The target is ADP-ribose pyrophosphatase YjhB, a NUDIX family enzyme from Micromonosporaceae.

Target sequence: MRVYTPRRAARVLLVDADDRVLLFAGFDPARPEHRYWFTPGGGLRPGESPAVGAVRELAEETGLRLDPAALGEPVRRETVEFPFDGVWYRQEQDFFLVRVPGWEVDTAGFDDVERASVTGHRWWSVPELGASPDRYYPADLPGLLTEVLAGAAGDPGDGADGGPAGAASDGGAAC

Starting binder: LSPSQKAVDEMYEKFEANGGTISKKEAIAILKKHLDKSEYKAFVKKVPDGDLDEDALADLLWDMLPNFGYR

The predicted pose of the binder on its target:
Amino acid sequence: MRVYTPRRAARVLLVDADDRVLLFAGFDPARPEHRYWFTPGGGLRPGESPAVGAVRELAEETGLRLDPAALGEPVRRETVEFPFDGVWYRQEQDFFLVRVPGWEVDTAGFDDVERASVTGHRWWSVPELGASPDRYYPADLPGLLTEVLAGAAGDPGDGADGGPAGAASDGGAAC
Amino acid sequence: LSPSQKAVDEMYEKFEANGGTISKKEAIAILKKHLDKSEYKAFVKKVPDGDLDEDALADLLWDMLPNFGYR
């Protein structure tokens, strides 16, 4: 039986005014030929809530700074099993929807792993994801985005009192 | 565990039990055991001939399993 290292993570669906999601391009250092796109986010620190972790990772990876209290409920929670850098993880992860009018990604806060293994970033539309041969995570991202953005559009004027129109937590309240 | 994770676990267990290799026949049997018919048909074609070393096994699992390499 394979041994899994338990890990908890927080992820962000960072979506601009044109309904494009930000993904980073990277690879597993143990298998550099295996290249993929993934959402902002990463592992939680001991005792760190998913909302605090999501905001911390978002600031580190993009320079976007938010109050964790402005995040709503996660739009998805899942457990995934995967290898990374020779270790097998069982990761419980929460996804938060964060909306902005736009953002210029600033990667100055990358840690050493990110500097070594992240090669770029791109804003993707749902049609672009659906048409792409590229590997991206979560694998069902087009369906996930379609659902959460439609739910947010159907949630009239609620919950955004704590931030500007680009504040991320509004989308999470649509659930 | 999901069916895909059960397949991954069993392939690595067999690979380790064989001393760092798994045969094509063994890999196919594990795929057939865990995958539905349409997935099995799609993925069996991707199994290289002969015995798979660690690199070949990792490549096979990357091509077939949606979480392989996820971070």

All structures and binding effects described here came from computation rather than measurement.

The first variant carried G69V, in the binder's C-terminal loop, where the backbone of Gly69 hydrogen-bonded to target Tyr36. It ranked lower than its parent, the starting binder. No reliable binding arrangement emerged, perhaps because a branched valine restricts backbone shapes that glycine adopts easily.

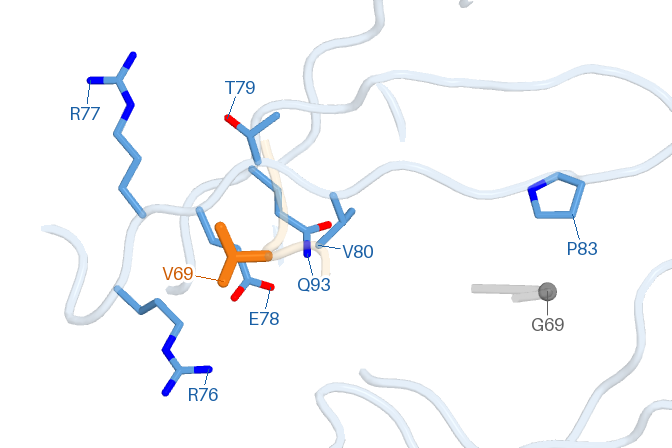
G69V overlaid on the parent's pose, with the old residue in gray, the new one in orange, and target residues including Glu78, Val80 and Pro83 in blue. The close-ups each come from a single predicted structure, whose polar contacts are dashed; some don't hold up in repeat predictions, and the text doesn't count them.

In helix 1, D9I replaced an aspartate that lay against target Tyr4 and hydrogen-bonded to it. The mutation was computed to be unfavorable. The binder's placement became uncertain, possibly because an isoleucine side chain cannot form that bond.

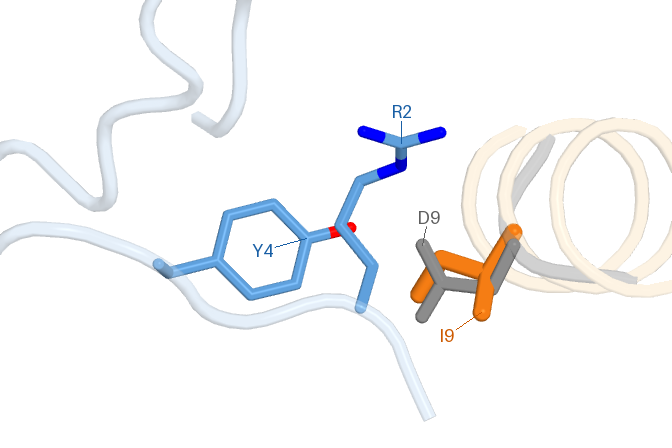
D9I overlaid on the parent's pose, beside target Arg2 and Tyr4.

R71V shortened the binder's last residue, which rested on target Phe84 and made a backbone hydrogen bond to target Arg11. This variant ranked lower and could not be positioned with confidence. Valine may be too short to cover the aromatic surface that arginine reached.

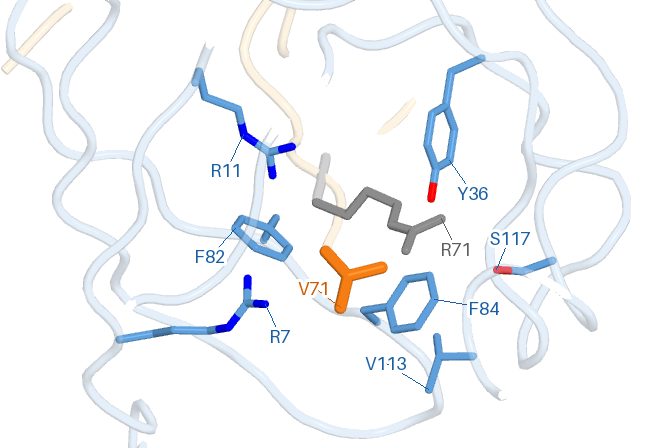
R71V with target residues including Arg11, Tyr36, Phe82 and Phe84.

Y70F removed the hydroxyl from the neighboring tyrosine, which only grazed target Arg11 and Phe82. The change was computed to be unfavorable and left the complex poorly defined. The hydroxyl appeared to matter, although the parent's sparse contacts did not show why.

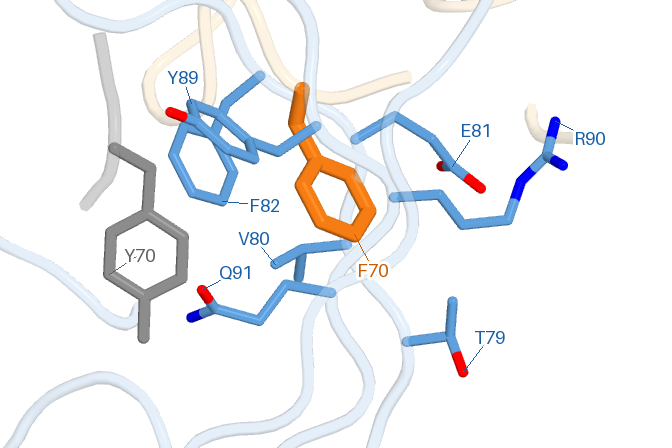
Y70F overlaid on the parent's pose, near target Val80, Glu81 and Phe82.

In helix 3, W62H altered a tryptophan that nestled against target His34, Tyr36 and Arg135, its backbone hydrogen-bonded to the last of these. The variant ranked lower, with no dependable binding mode. The smaller, more polar histidine ring probably covered this patch less well.

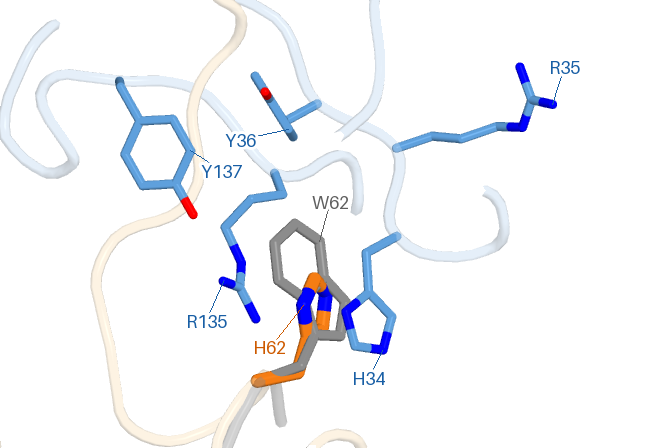
W62H overlaid on the parent's pose, among target His34, Tyr36 and Arg135.

One helical turn away, A58Y enlarged an alanine that touched target Arg31. It was computed to be strongly favorable, and this variant became the parent. Tyr58 reached both Arg31 and His34 of the target, suggesting that its ring filled space a methyl group had left open. Elsewhere, binder Glu16 gained a salt bridge to target Arg2, and binder Pro66 and Asn67 gained hydrogen bonds to target Arg135 and Ala139, respectively, while binder Phe68 left target Pro83.

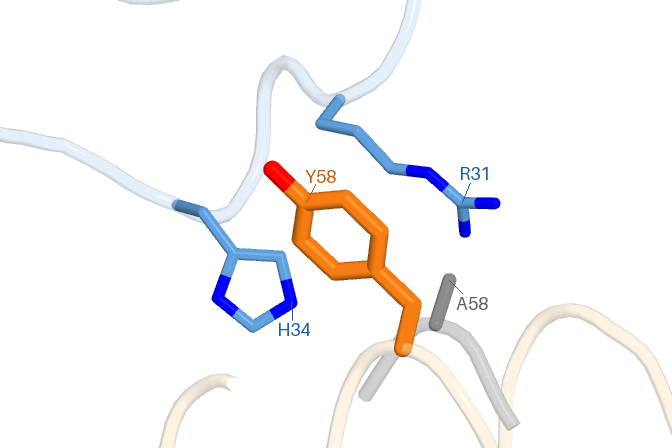
A58Y beside target Arg31 and His34.

E54W exchanged a helix 3 glutamate, salt-bridged to target Arg31, for tryptophan. The result ranked lower than the new parent. The binder shifted, setting Trp54 against target Arg2 and Trp88 and breaking the hydrogen bonds from binder Gln5 and Asp9 to target Tyr4. The new packing apparently did not repay those losses.

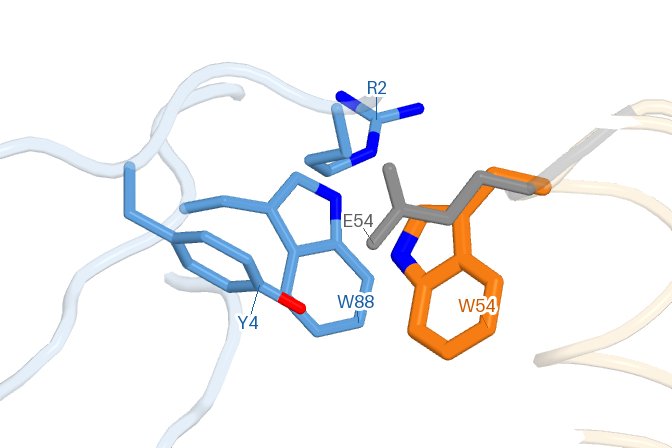
E54W with target Arg2, Tyr4 and Trp88, the parent overlaid on the variant's pose.

The adjacent binder residue, Asp55, also paired with target Arg31, and D55W placed a tryptophan there. This was computed to be strongly unfavorable. Trp55 contacted target Arg31, Pro83, Gly86 and Trp88, but the binder again moved and lost its hydrogen bonds to target Tyr4. A compact charge pair probably held the helices in register better than a bulky ring.

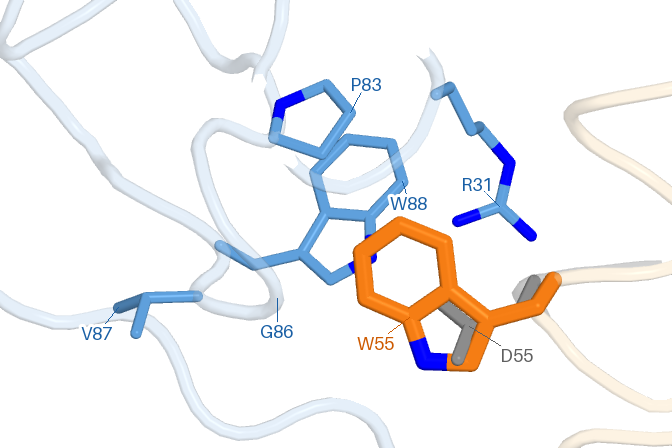
D55W with target Arg31, Pro83, Gly86 and Trp88, the parent overlaid on the variant's pose.

D9S changed the helix 1 aspartate, which in this parent touched target Arg2 and Tyr4 and hydrogen-bonded to the latter. The variant ranked higher and was carried forward. Ser9 kept the hydrogen bond. Binder Gln5 lost its contacts with target Tyr4 and Glu81, while the C-terminal loop gained packing against target Phe38, Phe95 and Ala139. Taken with D9I, this suggested that a small hydrogen-bonding side chain suits the position and needs no charge.

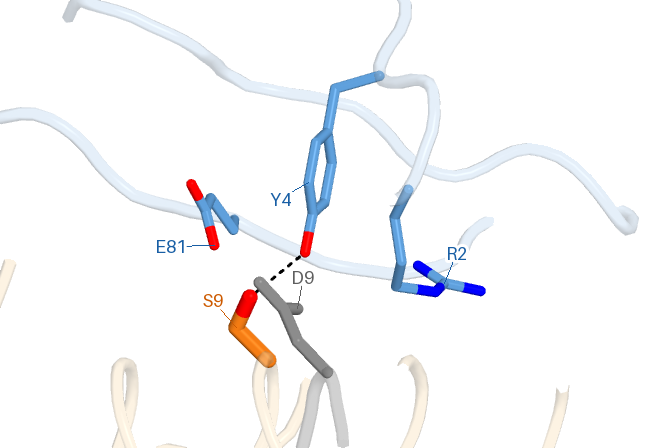
D9S with target Arg2, Tyr4 and Glu81.

W62R replaced the tryptophan that now lay across target His34, Arg35, Tyr36 and Arg135, with hydrogen bonds to His34 and Arg135. It ranked far lower, and no clear binding geometry was found. Like histidine, arginine lacks the broad indole face, and its charge may also have been repelled by the two target arginines.

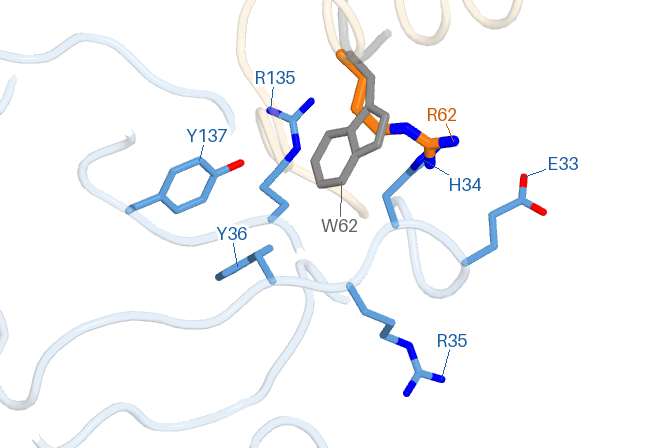
W62R overlaid on the parent's pose, among target His34, Arg35, Tyr36 and Arg135.

In helix 1, E16L removed a glutamate that ran alongside target Arg2 and formed a salt bridge with it. The mutation was computed to be highly unfavorable. Leu16 touched target Met1 instead, and the displaced binder lost the contacts of its Val8 and Tyr12 with target Trp88. The glutamate had probably helped to locate the whole helix.

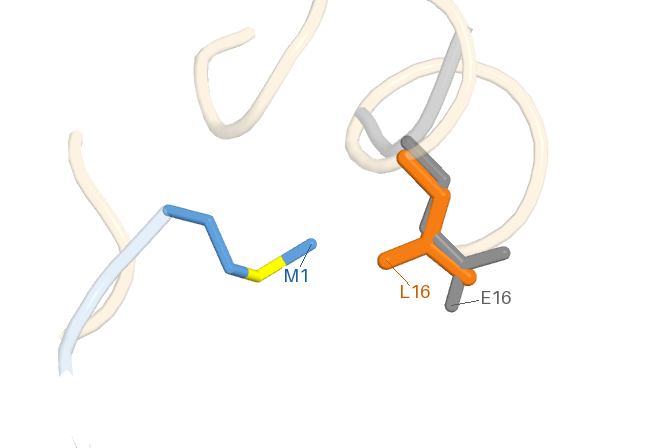
E16L beside target Met1, the parent overlaid on the variant's pose.

E54F substituted phenylalanine for the helix 3 glutamate paired with target Arg31. This variant ranked far below the parent. Phe54 settled on target Arg2 and Trp88, as tryptophan had, and the accompanying shift cost helix 1 contacts with those same residues. An aromatic ring here seemed to compete with helix 1 for its site.

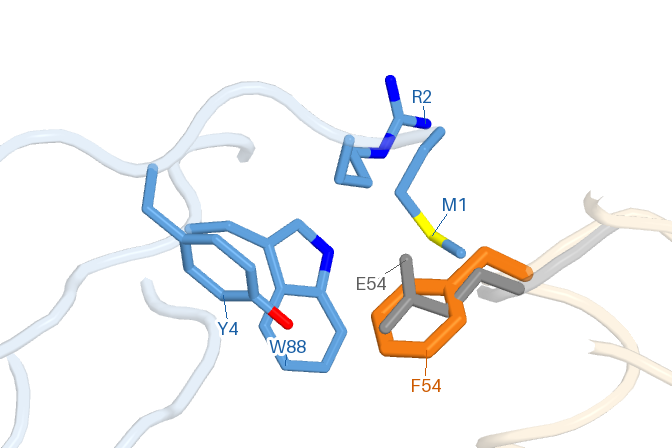
E54F with target Met1, Arg2, Tyr4 and Trp88, the parent overlaid on the variant's pose.

M11V changed a helix 1 methionine that had no persistent contact with the target. It was computed to be favorable and was kept in the parent. Val11 also stayed clear of the target, and binder Val8 lost its contact with target Trp88. The contacts did not explain the gain, which may have arisen within the binder's own fold.

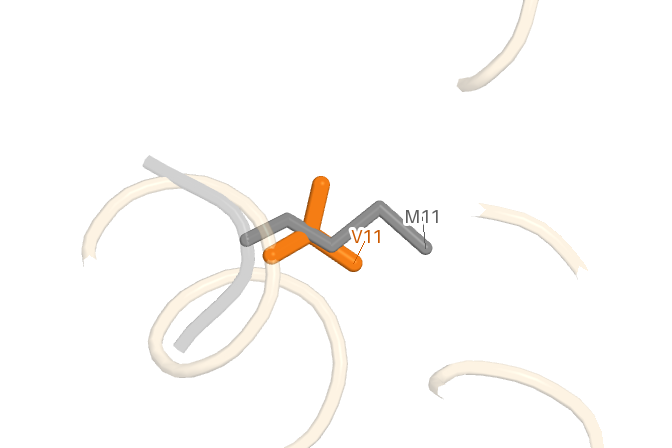
M11V, with no target residue near enough to be drawn.

In the C-terminal loop, N67F replaced an asparagine that sat against target Ala139 and hydrogen-bonded to its backbone. The variant ranked much lower, and its position on the target was unresolved. Phenylalanine cannot supply that side-chain bond and may have been too large for the site.

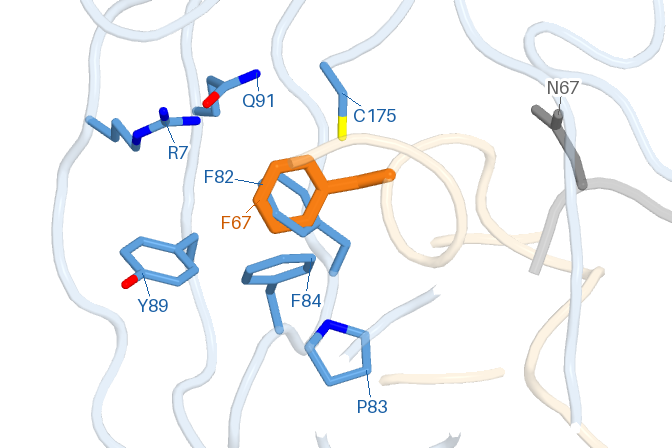
N67F overlaid on the parent's pose, near target Phe82, Pro83 and Phe84.

Y58Q took away the ring that leaned on target Arg31 and His34. The effect was computed to be strongly unfavorable. Gln58 only brushed the target, and binder Trp62 lost its hydrogen bond to target His34. With both alanine and glutamine ranking far below tyrosine, a broad ring seemed to be what this surface favored.

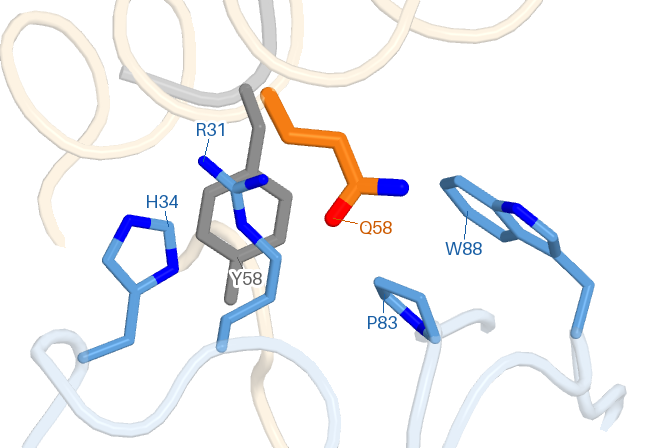
Y58Q with target Arg31, His34, Pro83 and Trp88.

P66R altered a loop proline whose backbone hydrogen-bonded to target Arg135. It ranked far lower than the parent. The binder adopted a different pose, with Arg66 hydrogen-bonded to target Tyr136 and the backbone of target Gly130, and resting on target Ala139. Proline's rigidity had probably shaped the loop in a way these new bonds could not replace.

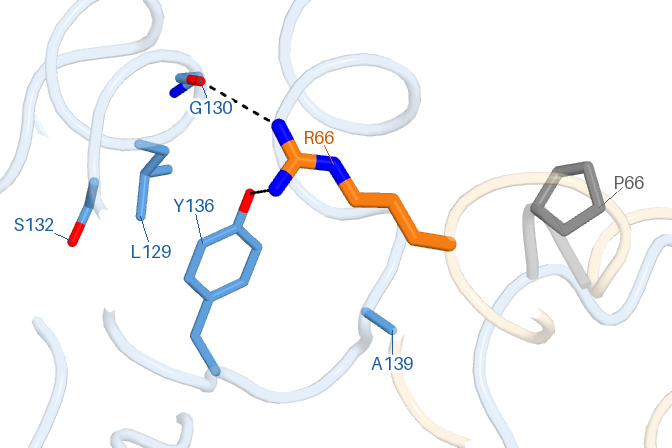
P66R with target Gly130, Tyr136 and Ala139, the parent overlaid on the variant's pose.

The best design overall carried A58Y/D9S/M11V and ranked far higher than the starting binder, with a confidently predicted interface.

Final binder: LSPSQKAVSEVYEKFEANGGTISKKEAIAILKKHLDKSEYKAFVKKVPDGDLDEDALYDLLWDMLPNFGYR

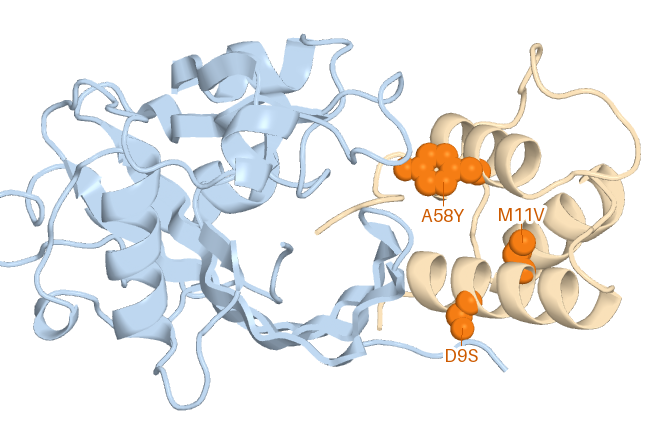
The final complex, with the target in pale blue, the binder in pale orange and the side chains of A58Y/D9S/M11V as orange spheres.

Against this target, the predictions favored large aromatic side chains on helix 3: Tyr58 over target Arg31 and His34, and Trp62 across target His34, Arg35, Tyr36 and Arg135. They also favored acidic residues near the target's arginines, with binder Asp55 paired to Arg31, Glu54 retained beside it, and binder Glu16 against Arg2, whose backbone it bonded in the final complex. On helix 1, serine was preferred at position 9 and valine at position 11. Binder Tyr12 covered target Arg2 and Trp88 but was never varied.

The binder's C-terminal loop fared best with its original residues: rigid Pro66, hydrogen-bonding Asn67, flexible Gly69, Tyr70 and long Arg71. In the final model, the loop's backbone bonded to target Arg135 and Tyr137, Tyr70 hydrogen-bonded to target Glu78, and Arg71 lay among target Tyr36, Phe38, Phe82 and Phe84. The predictions disfavored giving up the large rings at binder positions 58 and 62, or placing hydrophobic side chains at 9, 16, 54, 55 and 67. At 16, 54 and 55, such side chains found new contacts but moved the binder away from those it already had.